The target was a transcriptional regulator from Accumulibacter sp.

Target sequence: MNWPSLIQDLIGSGLTQAQIAARVDTGQSHISELYRGGRKQPGWSLGERLISLHRERCGKTEQAAA

Starting antibody Fv (heavy chain H:, light chain L:, each numbered sequentially): VH: QVQLQESGPGLVKPSETLSLTCTVSGGSVSTRGVRWGWIRQPPGKGLEWIGSISYSGKTNYNPSLKSRVTISVDTSKNQFSLKMNSMTAADTAVYYCARTPLPDPGDDDNEGPNAFAYWGQGTLVTVSS VL: QSALTQPPSVSGAPGQRVAISCTGSSAYIGGGNGVHWYQQLPRTAPKLLIYGNSKRPSGVPDRFSGSQSGTSASLVITGLQPEDEADYFCQSYGASGDIFVFGTGTKVTVL

Predicted complex (target, then binder):
Amino acid sequence: MNWPSLIQDLIGSGLTQAQIAARVDTGQSHISELYRGGRKQPGWSLGERLISLHRERCGKTEQAAA
Amino acid sequence: QVQLQESGPGLVKPSETLSLTCTVSGGSVSTRGVRWGWIRQPPGKGLEWIGSISYSGKTNYNPSLKSRVTISVDTSKNQFSLKMNSMTAADTAVYYCARTPLPDPGDDDNEGPNAFAYWGQGTLVTVSS
Amino acid sequence: QSALTQPPSVSGAPGQRVAISCTGSSAYIGGGNGVHWYQQLPRTAPKLLIYGNSKRPSGVPDRFSGSQSGTSASLVITGLQPEDEADYFCQSYGASGDIFVFGTGTKVTVL
């Protein structure tokens, strides 16, 4: 998983880093660290919550199978 | 530098559908993390946000216009478009396309992505019989 | 019945200070969401002037400043110049960034 890109997508959807952190129940500094692109990985539970939030905010609408 | 240019008819008859296109140059409609918007301004009046579409295709619309508005992207032409049904004289306005800024990892609060940093020149659409 | 209300006009002489208010509900101002400001010169597209209440994009002079307190935001122009004669709009967004709202607009006249 490319966590910087996932965080960038969420910010581009209209969420601030603080709002992302609140929605996935973590500290804003943790979101900032993932976004700046260190080799850090979120824990399993946090990773799942981030992926779920990304799907909710940025998940494909009706992308043509074409 | 990213540039935006609106195109479409300047005159629309009442009850017909407006179709406008925004051509993007110096960048891609698929740029990750940005949203593309349509904003209008009746002559001598204020700005009204119509709606937006994200790079991933997710749309959001002004609740007061939502029943009549469709925004879409054509990646092969590097364009995004507005369709607005059932036009009336009250819809006469300058129509702008715009883009949000690219998020910056160095900006911890990232308040900028909820603003429009790049604007087209605008195109006047008159609704008249 | 705009969600964000501005005075219709303000005026000042060259060199003076003018302030433009933007008032709304806590859904749009004071609930954690930033207020943005645009300058629209005559017959031109709007230009982002201030974002996140008080931040200036590159190229915007420091005589433009913004602030927020309670359910009100303010744009201040010091050292008013003839080229500042324009319409100014505030803008905010819903709590999840899904919708955008513009203020009613303020015409600044330089006397």
């Amino acid at each position: 998983m490319n966590w910087p890109s996932l965080i960038q997508d969420l910010i581009g959807s209209g969420l601030t880093q603080a709002q992302i952190a609140a929605r996935v129940d973590t500290g804003q500094s943790h979101i900032s660290e993932l976004y700046r692109g260190g080799r850090k990985q979120p824990g399993w539970s946090l990773g799942e919550r981030l992926i779920s939030l990304h799907r909710e905010r940025c998940g494909k609408t009706e992308q043509a199978a074409a | 530098q990213v540039q935006l240019q609106e195109s479409g008819p300047g005159l629309v008859k009442p009850s017909e559908t407006l179709s406008l296109t925004c051509t993007v140059s110096g960048g891609s409609v698929s740029t990750r993390g940005v949203r593309w918007g349509w904003i209008r301004q009746p002559p001598g009046k204020g700005l009204e946000w119509i709606g937006s579409i994200s790079y991933s295709g997710k749309t959001n619309y002004n609740p007061s216009l939502k029943s009549r508005v469709t925004i879409s992207v054509d990646t092969s032409k590097n364009q995004f478009s507005l369709k607005m049904n059932s036009m009336t004289a009250a819809d006469t306005a300058v129509y702008y396309c715009a883009r949000t800024p690219l998020p910056d990892p160095g900006d911890d609060d990232n308040e900028g992505p909820n603003a429009f940093a790049y604007w087209g020149q605008g195109t006047l659409v008159t609704v008249s019989s | 019945q705009s969600a964000l209300t501005q005075p219709p006009s303000v005026s000042g002489a060259p060199g003076q200070r003018v302030a433009i208010s933007c008032t709304g509900s806590s859904a749009y101002i004071g609930g954690g969401n930033g207020v943005h400001w645009y300058q629209q010169l005559p017959r031109t597209a709007p230009k982002l002037l201030i974002y996140g209440n008080s931040k200036r994009p590159s190229g915007v002079p420091d005589r433009f400043s913004g602030s927020q307190s309670g359910t009100s935001a303010s744009l201040v122009i010091t050292g008013l110049q003839p080229e500042d004669e324009a319409d100014y709009f505030c803008q905010s967004y819903g709590a999840s960034g899904d919708i955008f709202v513009f203020g009613t607009g303020t015409k600044v006249t330089v006397l």

All structures and binding effects below were computed, and none was measured.

## Variant 1

H:G57R + H:P103A produced much looser predicted binding than the starting design. The H:G57 backbone had hydrogen-bonded to target T61, while H:P103 lay against target Q8 and I11. The variant had no reliable pose, but losing either glycine's flexibility or proline's rigidity could have unsettled a loop.

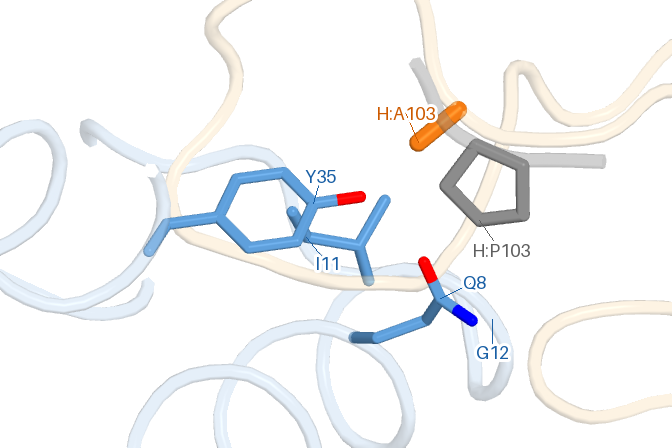
H:P103A overlaid on the starting pose near target Q8, I11 and Y35, with the old side chain gray, the new one orange and the target blue. Each close-up shows one of several predicted models, with close polar atoms joined by dashes; the text counts only contacts that most of the models share.

## Variant 2

With H:Y55K + H:N110Q + L:S96A in place, the binder was expected to bind far worse. H:Y55 had packed against and hydrogen-bonded to target D9, H:N110 had grazed target T16 and Q17, and the L:S96 backbone had bonded to target R57. No dependable pose emerged. Lysine could complement D9's charge, but might not replace the ring's packing.

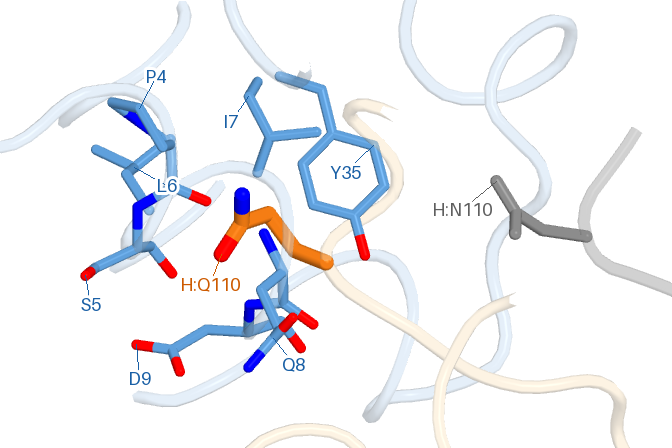
H:N110Q overlaid on the starting pose, with target P4 through D9 and Y35.

## Variant 3

The set H:D104R + H:D108E + H:N110R badly underperformed the current lead in the predictions. The original residues had only brushed the target: H:D104 at Y35, H:D108 at Q28 and R36, and H:N110 at T16 and Q17. Those light contacts did not explain the drop, and the variant could not be placed confidently.

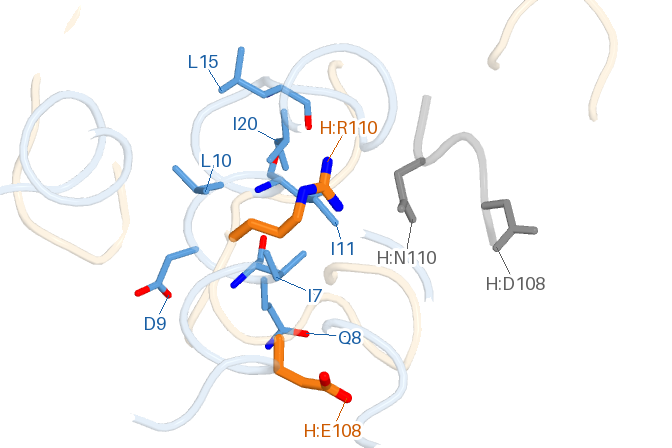
H:N110R + H:D108E overlaid on the starting pose, with target I7 through I11, L15 and I20.

## Variant 4

The H:R35K + H:P103T variant bound far worse in the model, with no trustworthy pose. H:R35 had hydrogen-bonded to the target G12 backbone, which the shorter lysine might have missed. As in variant 1, the proline against target Q8 and I11 was also gone, though neither variant isolated its role.

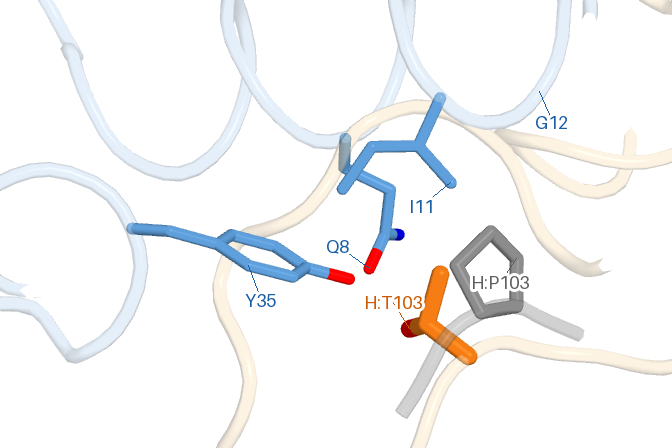
H:P103T overlaid on the starting pose near target Q8, I11, G12 and Y35.

## Variant 5

Binding was computed for H:G33Y + H:N110Y + L:S96H, which hurt it severely. H:G33 had sat just against target Q8, D9 and G12, perhaps leaving no room for a ring. The other two mutations also added bulk, but the pose was too uncertain to confirm crowding.

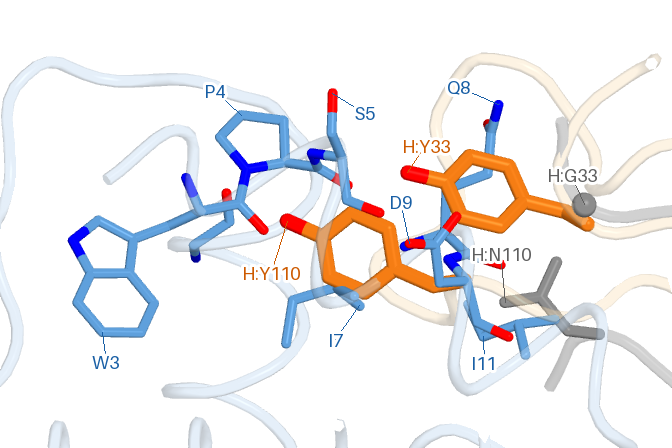
H:N110Y + H:G33Y overlaid on the starting pose, with target W3, Q8, D9, I11 and L34 among those drawn.

## Variant 6

H:D108T + H:N114D gave much weaker predicted binding than the current lead, again without a settled pose. H:D108 had been peripheral, whereas H:N114 had rested on target G14 and hydrogen-bonded to its backbone. Aspartate lacks asparagine's donor group, so it may have been unable to keep that bond.

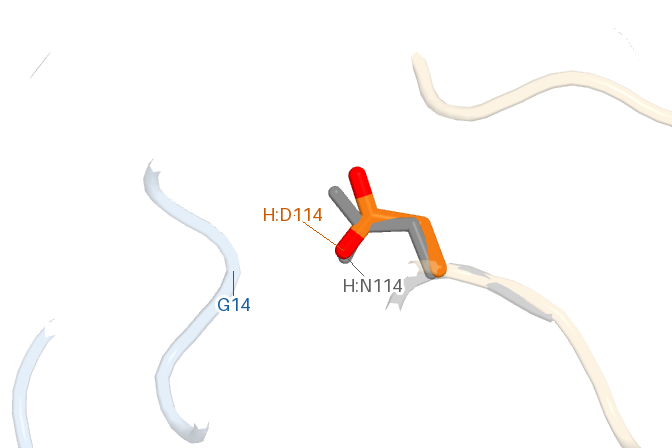
H:N114D overlaid on the starting pose beside target G14.

## Variant 7

With H:S56A + H:D104S in place, the binder was predicted to bind better, and this became the current lead. Alanine gave up H:S56's hydrogen bond to the target C58 backbone, and L:A95 lost its bond to target Q19. In exchange, H:S104 made a backbone hydrogen bond to target Y35, which the aspartate had only skimmed, and H:P105 gained packing on target R36. The smaller, neutral serine may have let CDR-H3 settle closer.

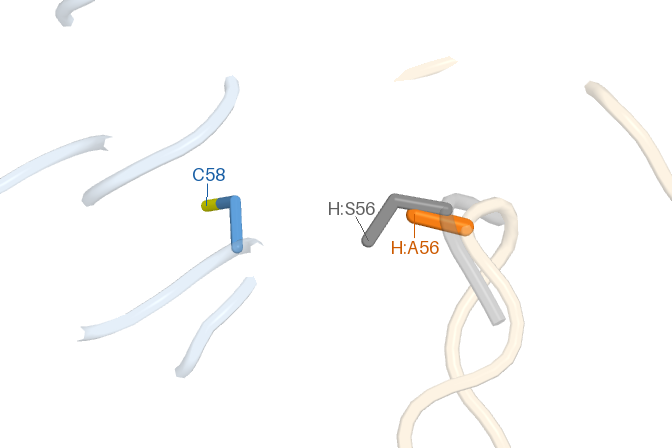
H:S56A beside target C58.

## Variant 8

The pair L:N33Q + L:A95V outperformed the current lead in predicted binding and replaced it. L:N33 had only grazed target G14, T16 and Q19, while glutamine, one carbon longer, hydrogen-bonded to Q19 and the G14 backbone. L:V95 spread light contacts from target Q19 to G14, L15, R23 and R57, and H:R32 gained packing on target S5. Glutamine's reach seemed the likelier contributor.

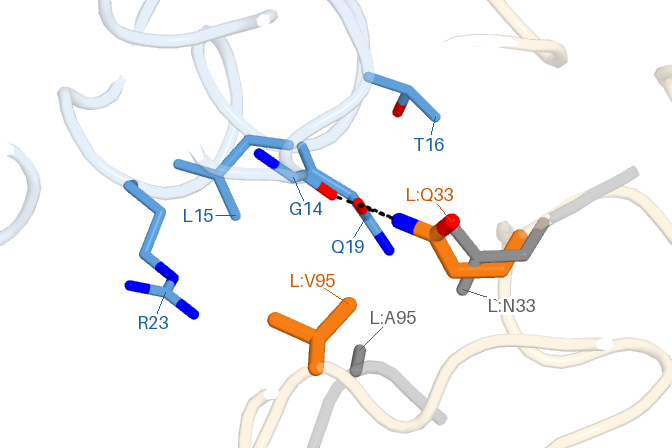
L:N33Q + L:A95V near target G14, L15, T16, Q19 and R23.

## Variant 9

The H:K58E + L:Q33S variant was modelled as binding far worse. Serine, presumably too short, lost both of L:Q33's hydrogen bonds. Glutamate traded H:K58's bond to the target R57 backbone for one to the G59 backbone, plus packing on C58. Negative charge may suit this spot poorly, since a helix's C-terminal end exposes carbonyl oxygens.

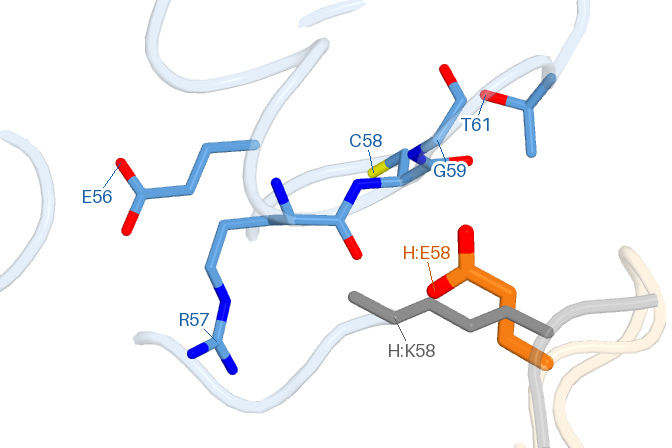
H:K58E near target E56 through G59 and T61.

## Variant 10

Binding was evaluated for H:T31I + H:R35Q + H:K58R, which neither helped nor hurt in the prediction, so the lead stood. Position H:31 stayed off the target, and H:Q35 preserved the bond to the target G12 backbone. H:R58 kept lysine's bond to target R57 and added packing there. That gain may have been offset as H:R32 lost packing on target D9 and H:Y55 lost its bond to it.

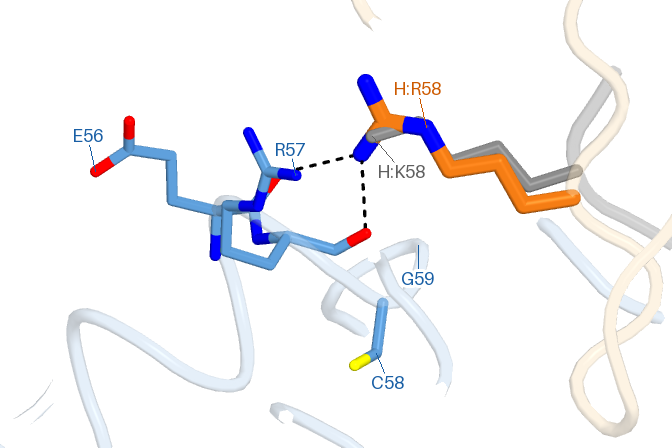
H:K58R near target E56 through G59.

## Variant 11

H:S54M + H:K58R + H:P113G produced tighter predicted binding and became the current lead. H:S54 had made no lasting contact, but the longer, hydrophobic methionine packed against target S13 and C58. Arginine, with more donor groups than lysine, bonded to target T61 and the E56 and G59 backbones while lying against R57.

H:G113 gave up proline's packing on target I11, and H:R32 lost packing on target S5 and D9, but H:D109 gained a bond to the target A18 backbone. Since H:K58R had also appeared in the preceding tie, any benefit from it probably depended on its partners.

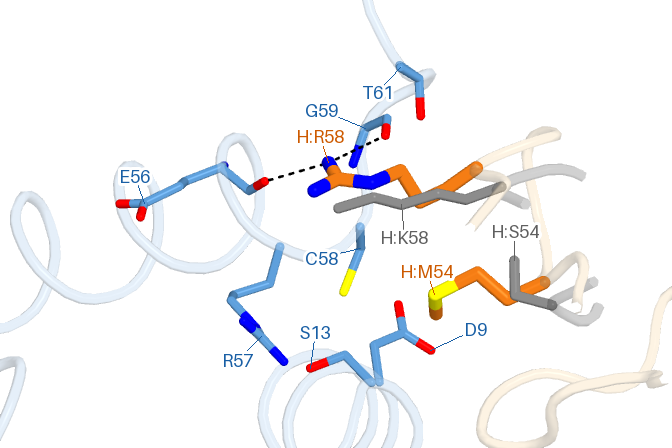
H:K58R + H:S54M with target D9, S13, E56 through G59 and T61.

## Variant 12

With H:G106D + L:Y28N in place, expected binding was about the same, and neither mutation was kept. H:D106 formed a salt bridge with target R36 where glycine had made no steady contact, and position L:28 stayed off the target. Backbone bonds also appeared from H:P105 to target R36 and from L:G31 to target Q19. The cost of desolvating the charges may have cancelled these gains.

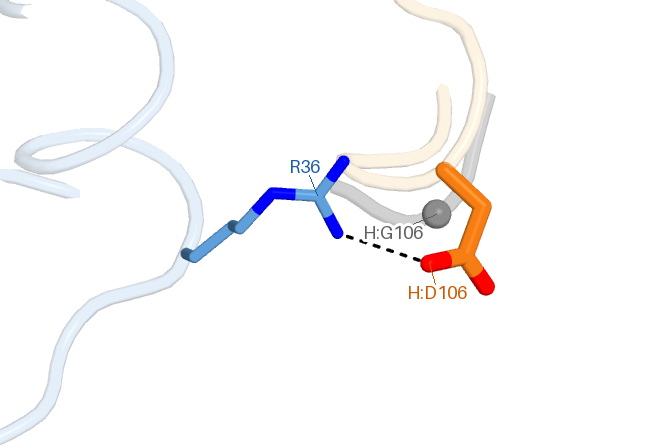
H:G106D beside target R36.

## Variant 13

The set H:R58G + H:N114S fell far below the current lead in computed binding. Glycine reduced arginine's network to a slight touch on target T61, and serine lost asparagine's packing and hydrogen bond at target G14. Two likely anchors went together, so the blame could not be divided.

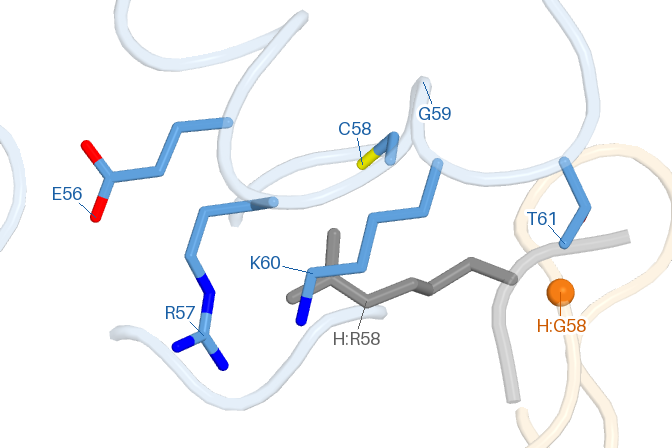
H:R58G near target E56 through T61.

## Variant 14

The H:R35Q + H:W36L + L:G94D variant was predicted to bind far worse. H:Q35 kept the bond to target G12 but lost arginine's packing, and the other two positions had no stable target contact before or after. Contacts grew around target D9, while H:R58 lost its bonds to target E56 and G59. H:R35Q had been tolerated in variant 10, so replacing the normally buried tryptophan or the loop glycine may have distorted the binding site.

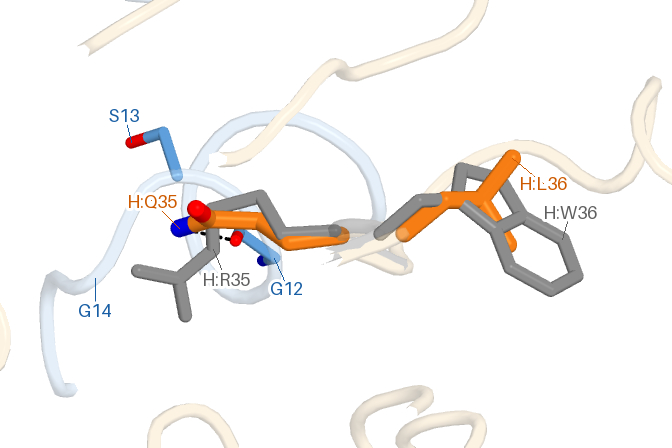
H:R35Q + H:W36L near target G12, S13 and G14.

## Variant 15

Binding was modelled for H:R58M + H:S104M + L:D98E, which weakened it sharply. H:M58 packed against target R57 and C58 but could not make arginine's hydrogen bonds. H:M104 lost the backbone bond to target Y35, and H:P103 came off target Q8. L:E98 retained aspartate's salt bridge to target R57, making the methionines the likelier causes.

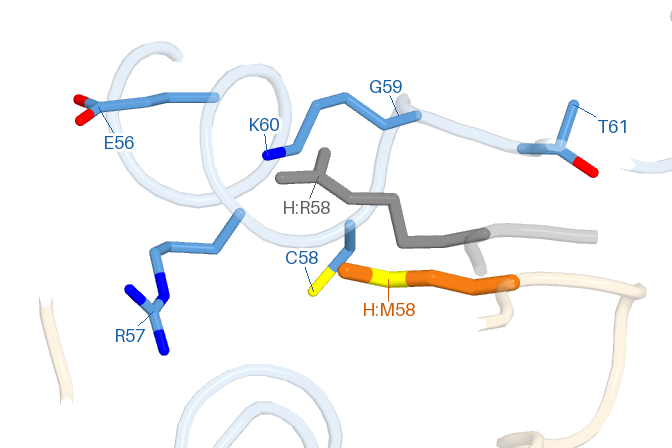
H:R58M near target E56 through T61.

## What the predictions favored

The best design was variant 11, carrying H:S54M + H:S56A + H:K58R + H:D104S + H:P113G + L:N33Q + L:A95V. It was predicted to bind far better than the start, with a confidently modelled interface.

Final sequence: VH: QVQLQESGPGLVKPSETLSLTCTVSGGSVSTRGVRWGWIRQPPGKGLEWIGSIMYAGRTNYNPSLKSRVTISVDTSKNQFSLKMNSMTAADTAVYYCARTPLPSPGDDDNEGGNAFAYWGQGTLVTVSS VL: QSALTQPPSVSGAPGQRVAISCTGSSAYIGGGQGVHWYQQLPRTAPKLLIYGNSKRPSGVPDRFSGSQSGTSASLVITGLQPEDEADYFCQSYGVSGDIFVFGTGTKVTVL

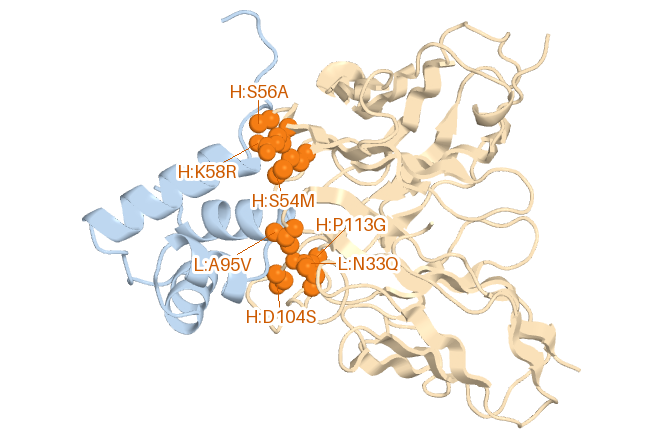
The final complex, with the target pale blue, the binder pale orange and mutated side chains as orange spheres.

The predictions favored hydrogen-bond donors long enough to reach the target's exposed backbone: H:R35 at G12, H:N114 and L:Q33 at G14, and H:R58 at E56 and G59. Packing came from H:M54 on target S13 and C58, H:Y55 on target D9, and H:P103 and H:P105 along target Q8, I11, Y35 and R36, with a small serine between the prolines. H:D109 held target T16 through A18 and Q28, and L:Y93 met target S13 and G14. Salt bridges joined H:R32 to target D9 and L:D98 to target R57.

Although every mutation was tested in combination, the results argued against shortening or removing the donors at H:58, H:114 and L:33, replacing H:P103 or H:W36, and putting long side chains at H:104.